Shaping a helical minibinder against an FHA domain

A phenylalanine sits between two prolines in the sequence of this binding site, near a patch of tyrosine, methionine and leucine bordered by charged side chains. The target is an FHA domain-containing protein from Actinomycetota, and the binder is a 63-residue miniprotein that meets it with two helices. All structures and effects described here are computed, not measured.

Target sequence: MASLEIEGVEQTIDLQDKTEHTLGRMDSASHSYPDVDLNPFNAADAGVSRRHAKITRLGEDRYYVMDLSSTNYTFVNGEQLEPFEPKVLTDGDEILLGTLKLFFRA

Starting binder: QNAKIRMLKHDLSGMKRWLRKYQASGSDESRELAKFMKIEIRRFKKKLAAEEKKDAARKAAAQ

The two are predicted to dock like this:
């Protein structure tokens, strides 16, 4: 069962309900409604964009992350993704959205 | 008003550039990423077409 853990937070984010999850900050004034709203985890202070990254499942167990041209970038295990560059996710991968640290669990 | 359409077009342009790079490479990793990117581009094209339809309907209703 694929999920995201947020560093320092007991709550996990389930990735099984949809094949696609946009990660970012919800903002009704700009009509931003990501699938995963990171506002509860101080995402604004961490530099998370309203539309930051997207995680997509293809098939049964194949997950990809893609940066959506975020302001403060997406990093996977310390390596910065270029805008729209896809990366295959593996169990335990560290995903950094700005300074907000997430871990992918499969 | 057309910000979502401009955003989707920008996204598609970025994804198409990556697809071209992967297709030119020929490695096994690049072939896998090309397959993923083709699927994503098709998905985004559908989103763009849907947004263009909504935009046309709004403009027609404002007449």
């Amino acid at each position: 069962m694929a999920s995201l853990e947020i560093e320092g937070v007991e709550q996990t984010i389930d990735l099984q309900d949809k094949t696609e999850h946009t990660l970012g900050r919800m903002d009704s004034a700009s009509h931003s409604y990501p699938d995963v709203d990171l506002n509860p985890f101080n995402a604004a202070d961490a530099g998370v964009s309203r539309r930051h990254a997207k995680i997509t499942r293809l098939g049964e167990d194949r997950y990809y992350v893609m940066d959506l041209s975020s302001t403060n970038y997406t990093f996977v295990n310390g390596e910065q993704l270029e805008p729209f560059e896809p990366k295959v996710l593996t169990d335990g991968d560290e995903i950094l959205l700005g300074t907000l640290k997430l871990f992918f669990r499969a | 008003q057309n910000a979502k359409i401009r955003m989707l077009k920008h996204d598609l342009s970025g994804m198409k550039r990556w697809l071209r790079k992967y297709q030119a490479s020929g490695s096994d990793e690049s072939r896998e990423l090309a397959k993923f990117m083709k699927i994503e581009i098709r998905r985004f094209k559908k989103k763009l077409a849907a947004e263009e339809k909504k935009d046309a309907a709004r403009k027609a209703a404002a007449q």

On the binder's first helix, M15, W18 and Y22 lie along the target's stretch from E82 to P86. On its second, L33, F36 and M37 cover the patch around target Y64, M66 and P86, flanked by salt bridges. Every mutation is made in the binder, on the best design so far.

Would F36->I likely compromise the binder's hold on the target? Yes, the predicted hold weakens. F36 spans target T56, L58, Y64 and P86, and the shorter, branched isoleucine probably cannot cover so broad a surface. The mutant's placement is too uncertain to show its contacts, and F36 stays.

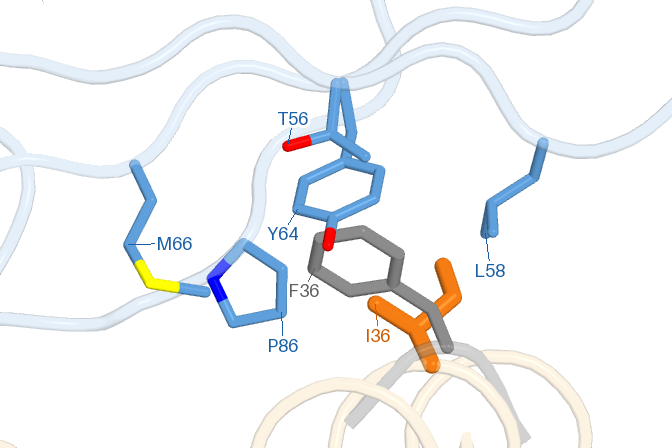
F36->I, with the old side chain gray, the new one orange, and target T56, L58, Y64, M66 and P86 blue. The close-ups each come from a single predicted structure, whose polar contacts are dashed; the discussion ignores those that don't recur across predictions.

After the M37->E mutation, does binding go down? Yes, it is predicted to fall. Methionine rests against target M66 and P86, while glutamate keeps only P86. Putting a charge on this nonpolar patch probably adds to the cost, and M37 is retained.

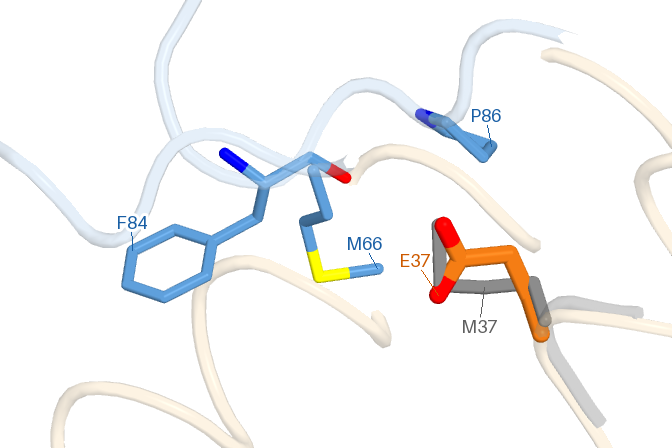
M37->E beside target M66, F84 and P86.

Does the Y22->F variant show enhanced affinity over the best design so far? Yes, its predicted affinity is higher. Both rings lie against target P86, so the contacts do not explain the gain, though a ring without a hydroxyl may suit the nonpolar proline better. F22 is carried forward.

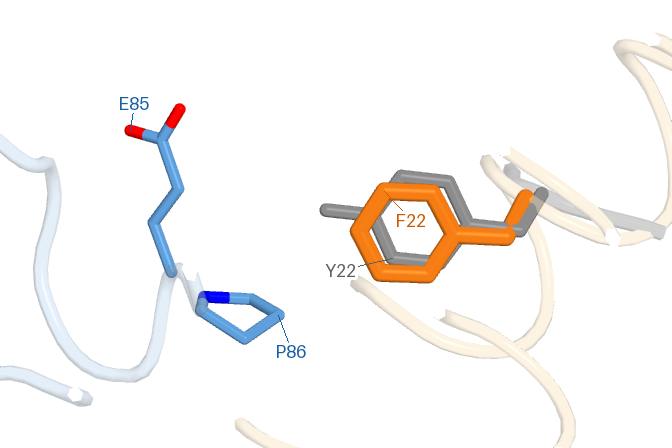
Y22->F beside target E85 and P86.

What does F36->I do to binding now that F22 is in place? It greatly impairs predicted binding. Isoleucine reaches target L58 and Y64 but misses T56 and P86. Binder E32 and L33 also lose touch with target Y64, which binder E40 picks up. The phenyl ring seems to help seat the whole helix, and it stays.

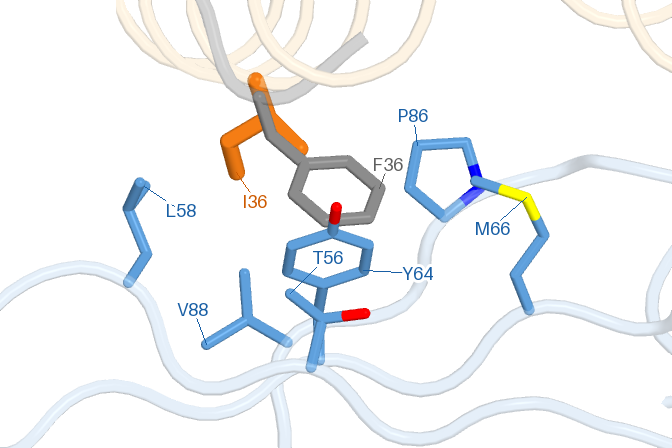
F36->I among target T56, L58, Y64, M66, P86 and V88.

How does binding shift, if at all, with E40->D? The prediction shifts sharply downward. Either acid on the second helix pairs with target K54 and sits near target E20. Aspartate adds a hydrogen bond to target Y64, but binder E32 loses its own, and binder F36 leaves target T56. The shorter side chain may keep its salt bridge at its neighbours' expense, so E40 remains.

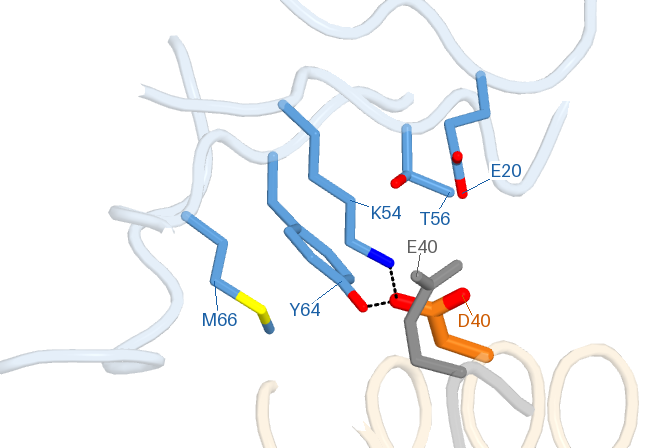
E40->D among target E20, K54, T56, Y64 and M66.

Does F36->L favour or disfavour binding? It strongly disfavours modelled binding. No reliable arrangement emerges to compare with the ring's reach from target T56 to P86. Leucine, like isoleucine, is nonpolar, which suggests that size and flatness matter here too. F36 is kept.

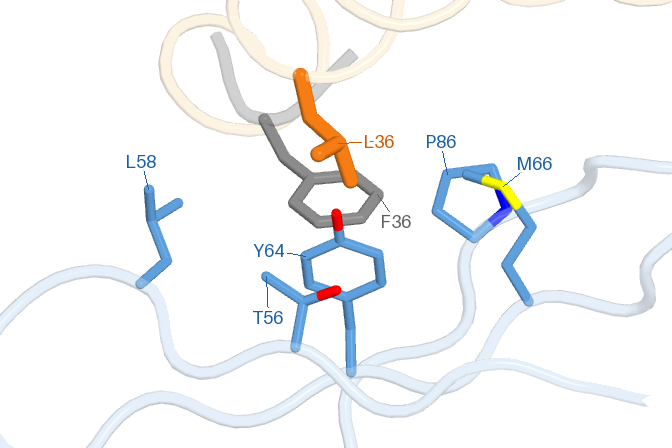
F36->L with target T56, L58, Y64, M66 and P86.

Would W18->Y be likely to loosen the binder's hold? Yes, the expected loss is large. Tyrosine still lies along target E82, F84 and E85, but lacks the hydrogen bond that tryptophan's ring NH gives to the backbone of target P83. That may be part of the cost, and W18 stays.

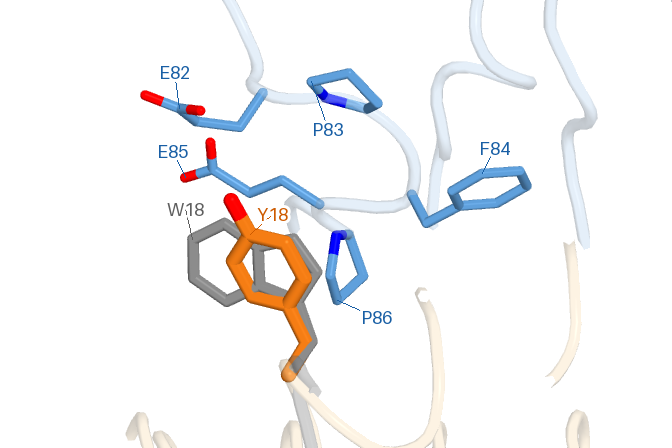
W18->Y along target E82 to P86.

Does binding drop after the W18->L mutation? Yes, the prediction drops. Leucine touches only target E85 and makes no backbone hydrogen bond, while binder M15 and M37 come away from target M66. The contacts leave it unclear why this costs less than tyrosine, although new packing along the second helix may compensate. The mutation is set aside.

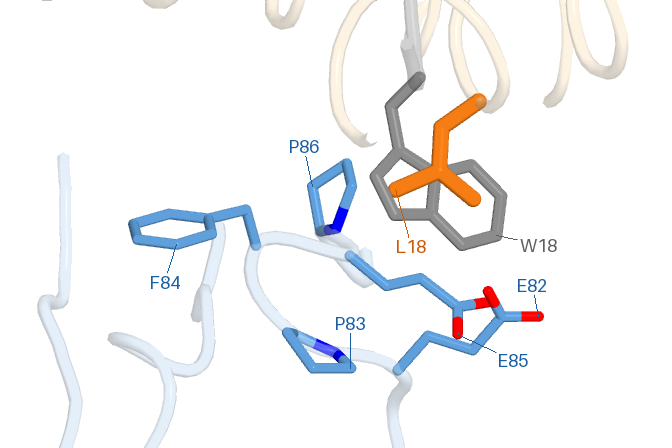
W18->L along target E82 to P86.

Does the E32->D variant have greater affinity than the best design so far? No, the predicted affinity is comparable. From the start of the second helix, aspartate keeps the salt bridge to target R62 and both the hydrogen bond and the packing with target Y64. Either acid apparently reaches, and E32 remains.

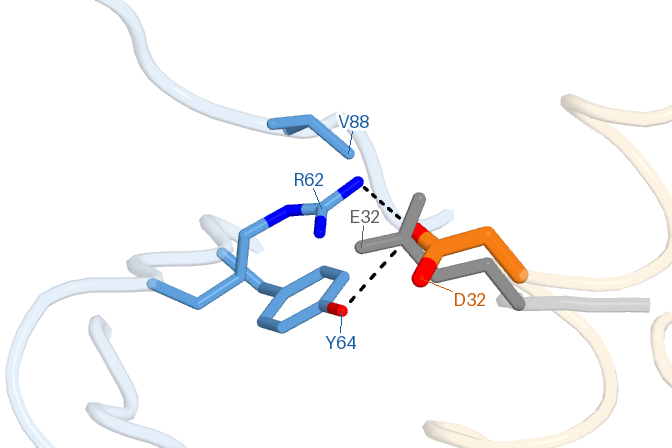
E32->D near target R62, Y64 and V88.

What does M15->F do to binding? It enhances computed binding. Like methionine, phenylalanine nestles against target M66 and F84, where a larger, stiffer ring plausibly fits more snugly. Binder W18 now also reaches target P86, and binder K47 pairs with target E20. F15 joins F22 in the best design so far.

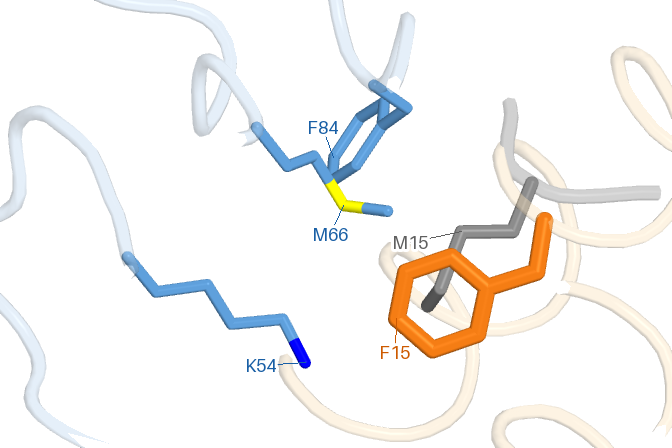
M15->F near target K54, M66 and F84.

Which way, if any, does binding move with L33->I? It moves steeply downward in the prediction. Leucine sits against target Y64 and P86, whereas the mutant cannot be placed with confidence. Branching nearer the backbone may spoil a close fit, and it suits a helix less well. L33 is retained.

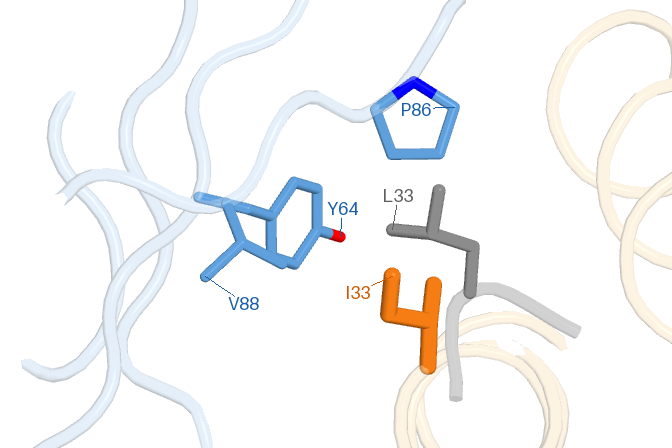
L33->I with target Y64, P86 and V88.

Does R31->K help or hinder binding? It is predicted to do neither. At this position on the second helix, neither side chain makes lasting contact with the target, and the positive charge is conserved. R31 stays.

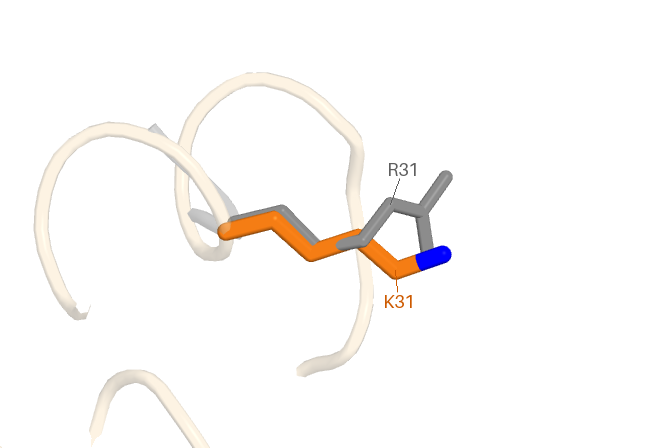
R31->K, with no target residue near enough to draw.

Would W18->E likely weaken the hold on the target? Yes, the modelled hold is far weaker. Glutamate touches target F84 and E85 but gives up E82, P86 and the bond to the P83 backbone. It also brings negative charge to an acidic stretch, a probable further penalty. W18 is kept.

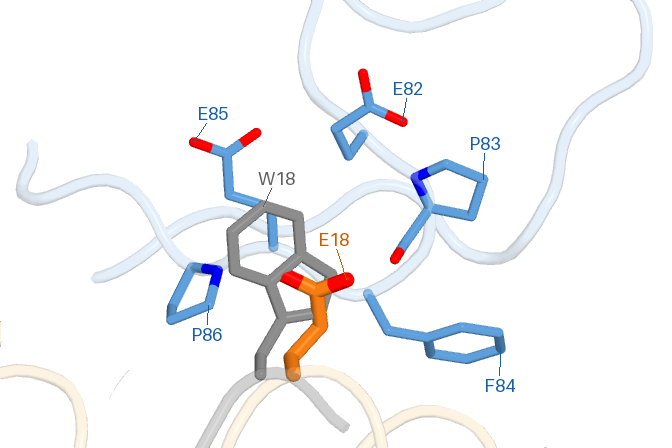
W18->E along target E82 to P86.

After Q23->E, does binding fall? No, it is expected to stay level. Although next to binder F22, neither glutamine nor glutamate steadily engages the target, so the added charge seems to matter little. Q23 remains.

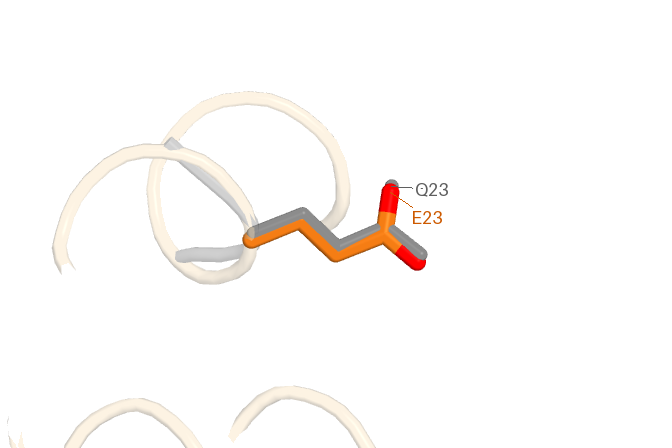
Q23->E, with no target residue near enough to draw.

Does the F44->G variant improve on the affinity of the best design so far? No, the computed affinity is similar. This ring on the second helix only grazes target E20 and K54, and glycine makes no steady contact. Meanwhile binder F36 gains target M66, and binder E40 bonds to target T56. The ring appears dispensable, but the mutation brings no gain and is not adopted.

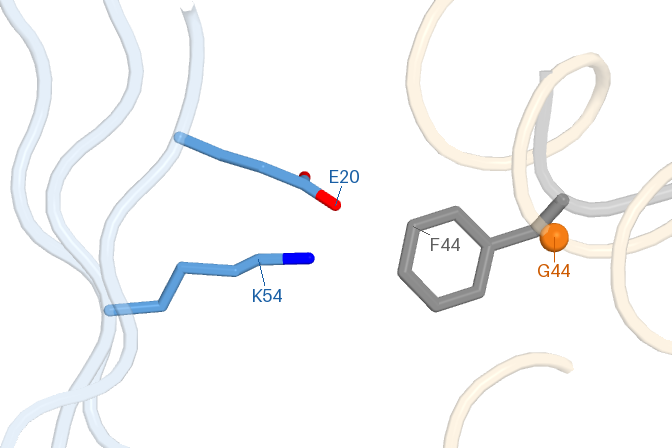
F44->G near target E20 and K54.

What effect does W18->R have on binding? It severely impairs predicted binding. Arginine keeps the hydrogen bond to the target's P83 backbone and the contacts with E82, F84 and E85, losing only P86. That bond is evidently not enough, and the broad, rigid indole is probably what every replacement lacks. W18 stays.

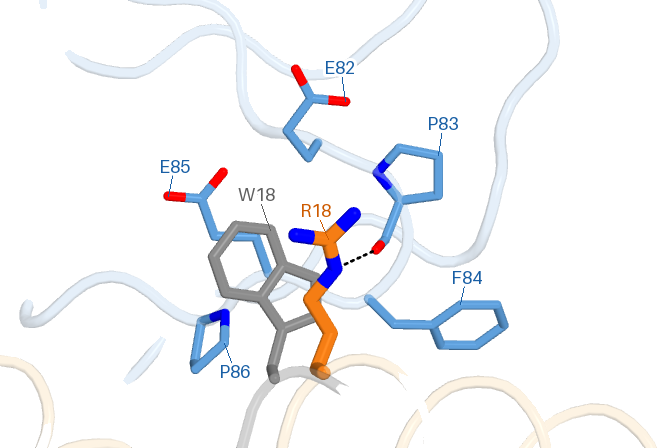
W18->R along target E82 to P86.

How does binding shift, if at all, with Q1->D? No real shift is predicted. The binder's first residue lies in a loop and has no persistent target contact in either form. Binder F36 picks up target M66 without evident benefit, and Q1 is retained.

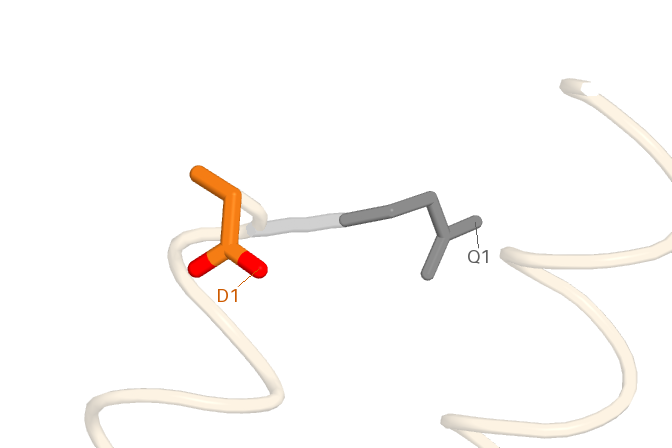
Q1->D, with the old binder laid onto the new pose and no target residue near enough to draw.

The best design overall carries M15->F/Y22->F. It is predicted to bind far better than the starting binder, and its interface is modelled with confidence.

Final binder: QNAKIRMLKHDLSGFKRWLRKFQASGSDESRELAKFMKIEIRRFKKKLAAEEKKDAARKAAAQ

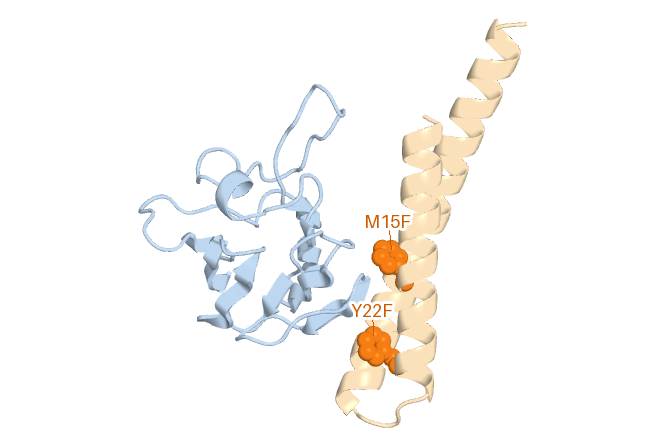
The final complex, with the target pale blue, the binder pale orange, and the side chains from M15->F/Y22->F as orange spheres.

Against this target, the predictions favour aromatic side chains along the binder's first helix: phenylalanine at 15 against target M66 and F84, tryptophan at 18 along target E82 to P86, and phenylalanine at 22 on target P86. On the second helix they favour leucine at 33, phenylalanine at 36 and methionine at 37 over the patch around target Y64, M66 and P86.

Around this core, the modelled salt bridges join binder D11, K21, E32 and E40 to target R51, E82, R62 and K54 respectively, and binder R43 and K47 to target E20. Of these binder positions only 32 and 40 are varied: either acid serves at 32, while 40 prefers the longer glutamate. Binder positions 1, 23, 31 and 44 tolerate the mutations tried. The predictions argue against replacing the binder's indole at 18, trading its ring at 36 for an aliphatic chain, branching close to the backbone at 33, or placing an acid at 37.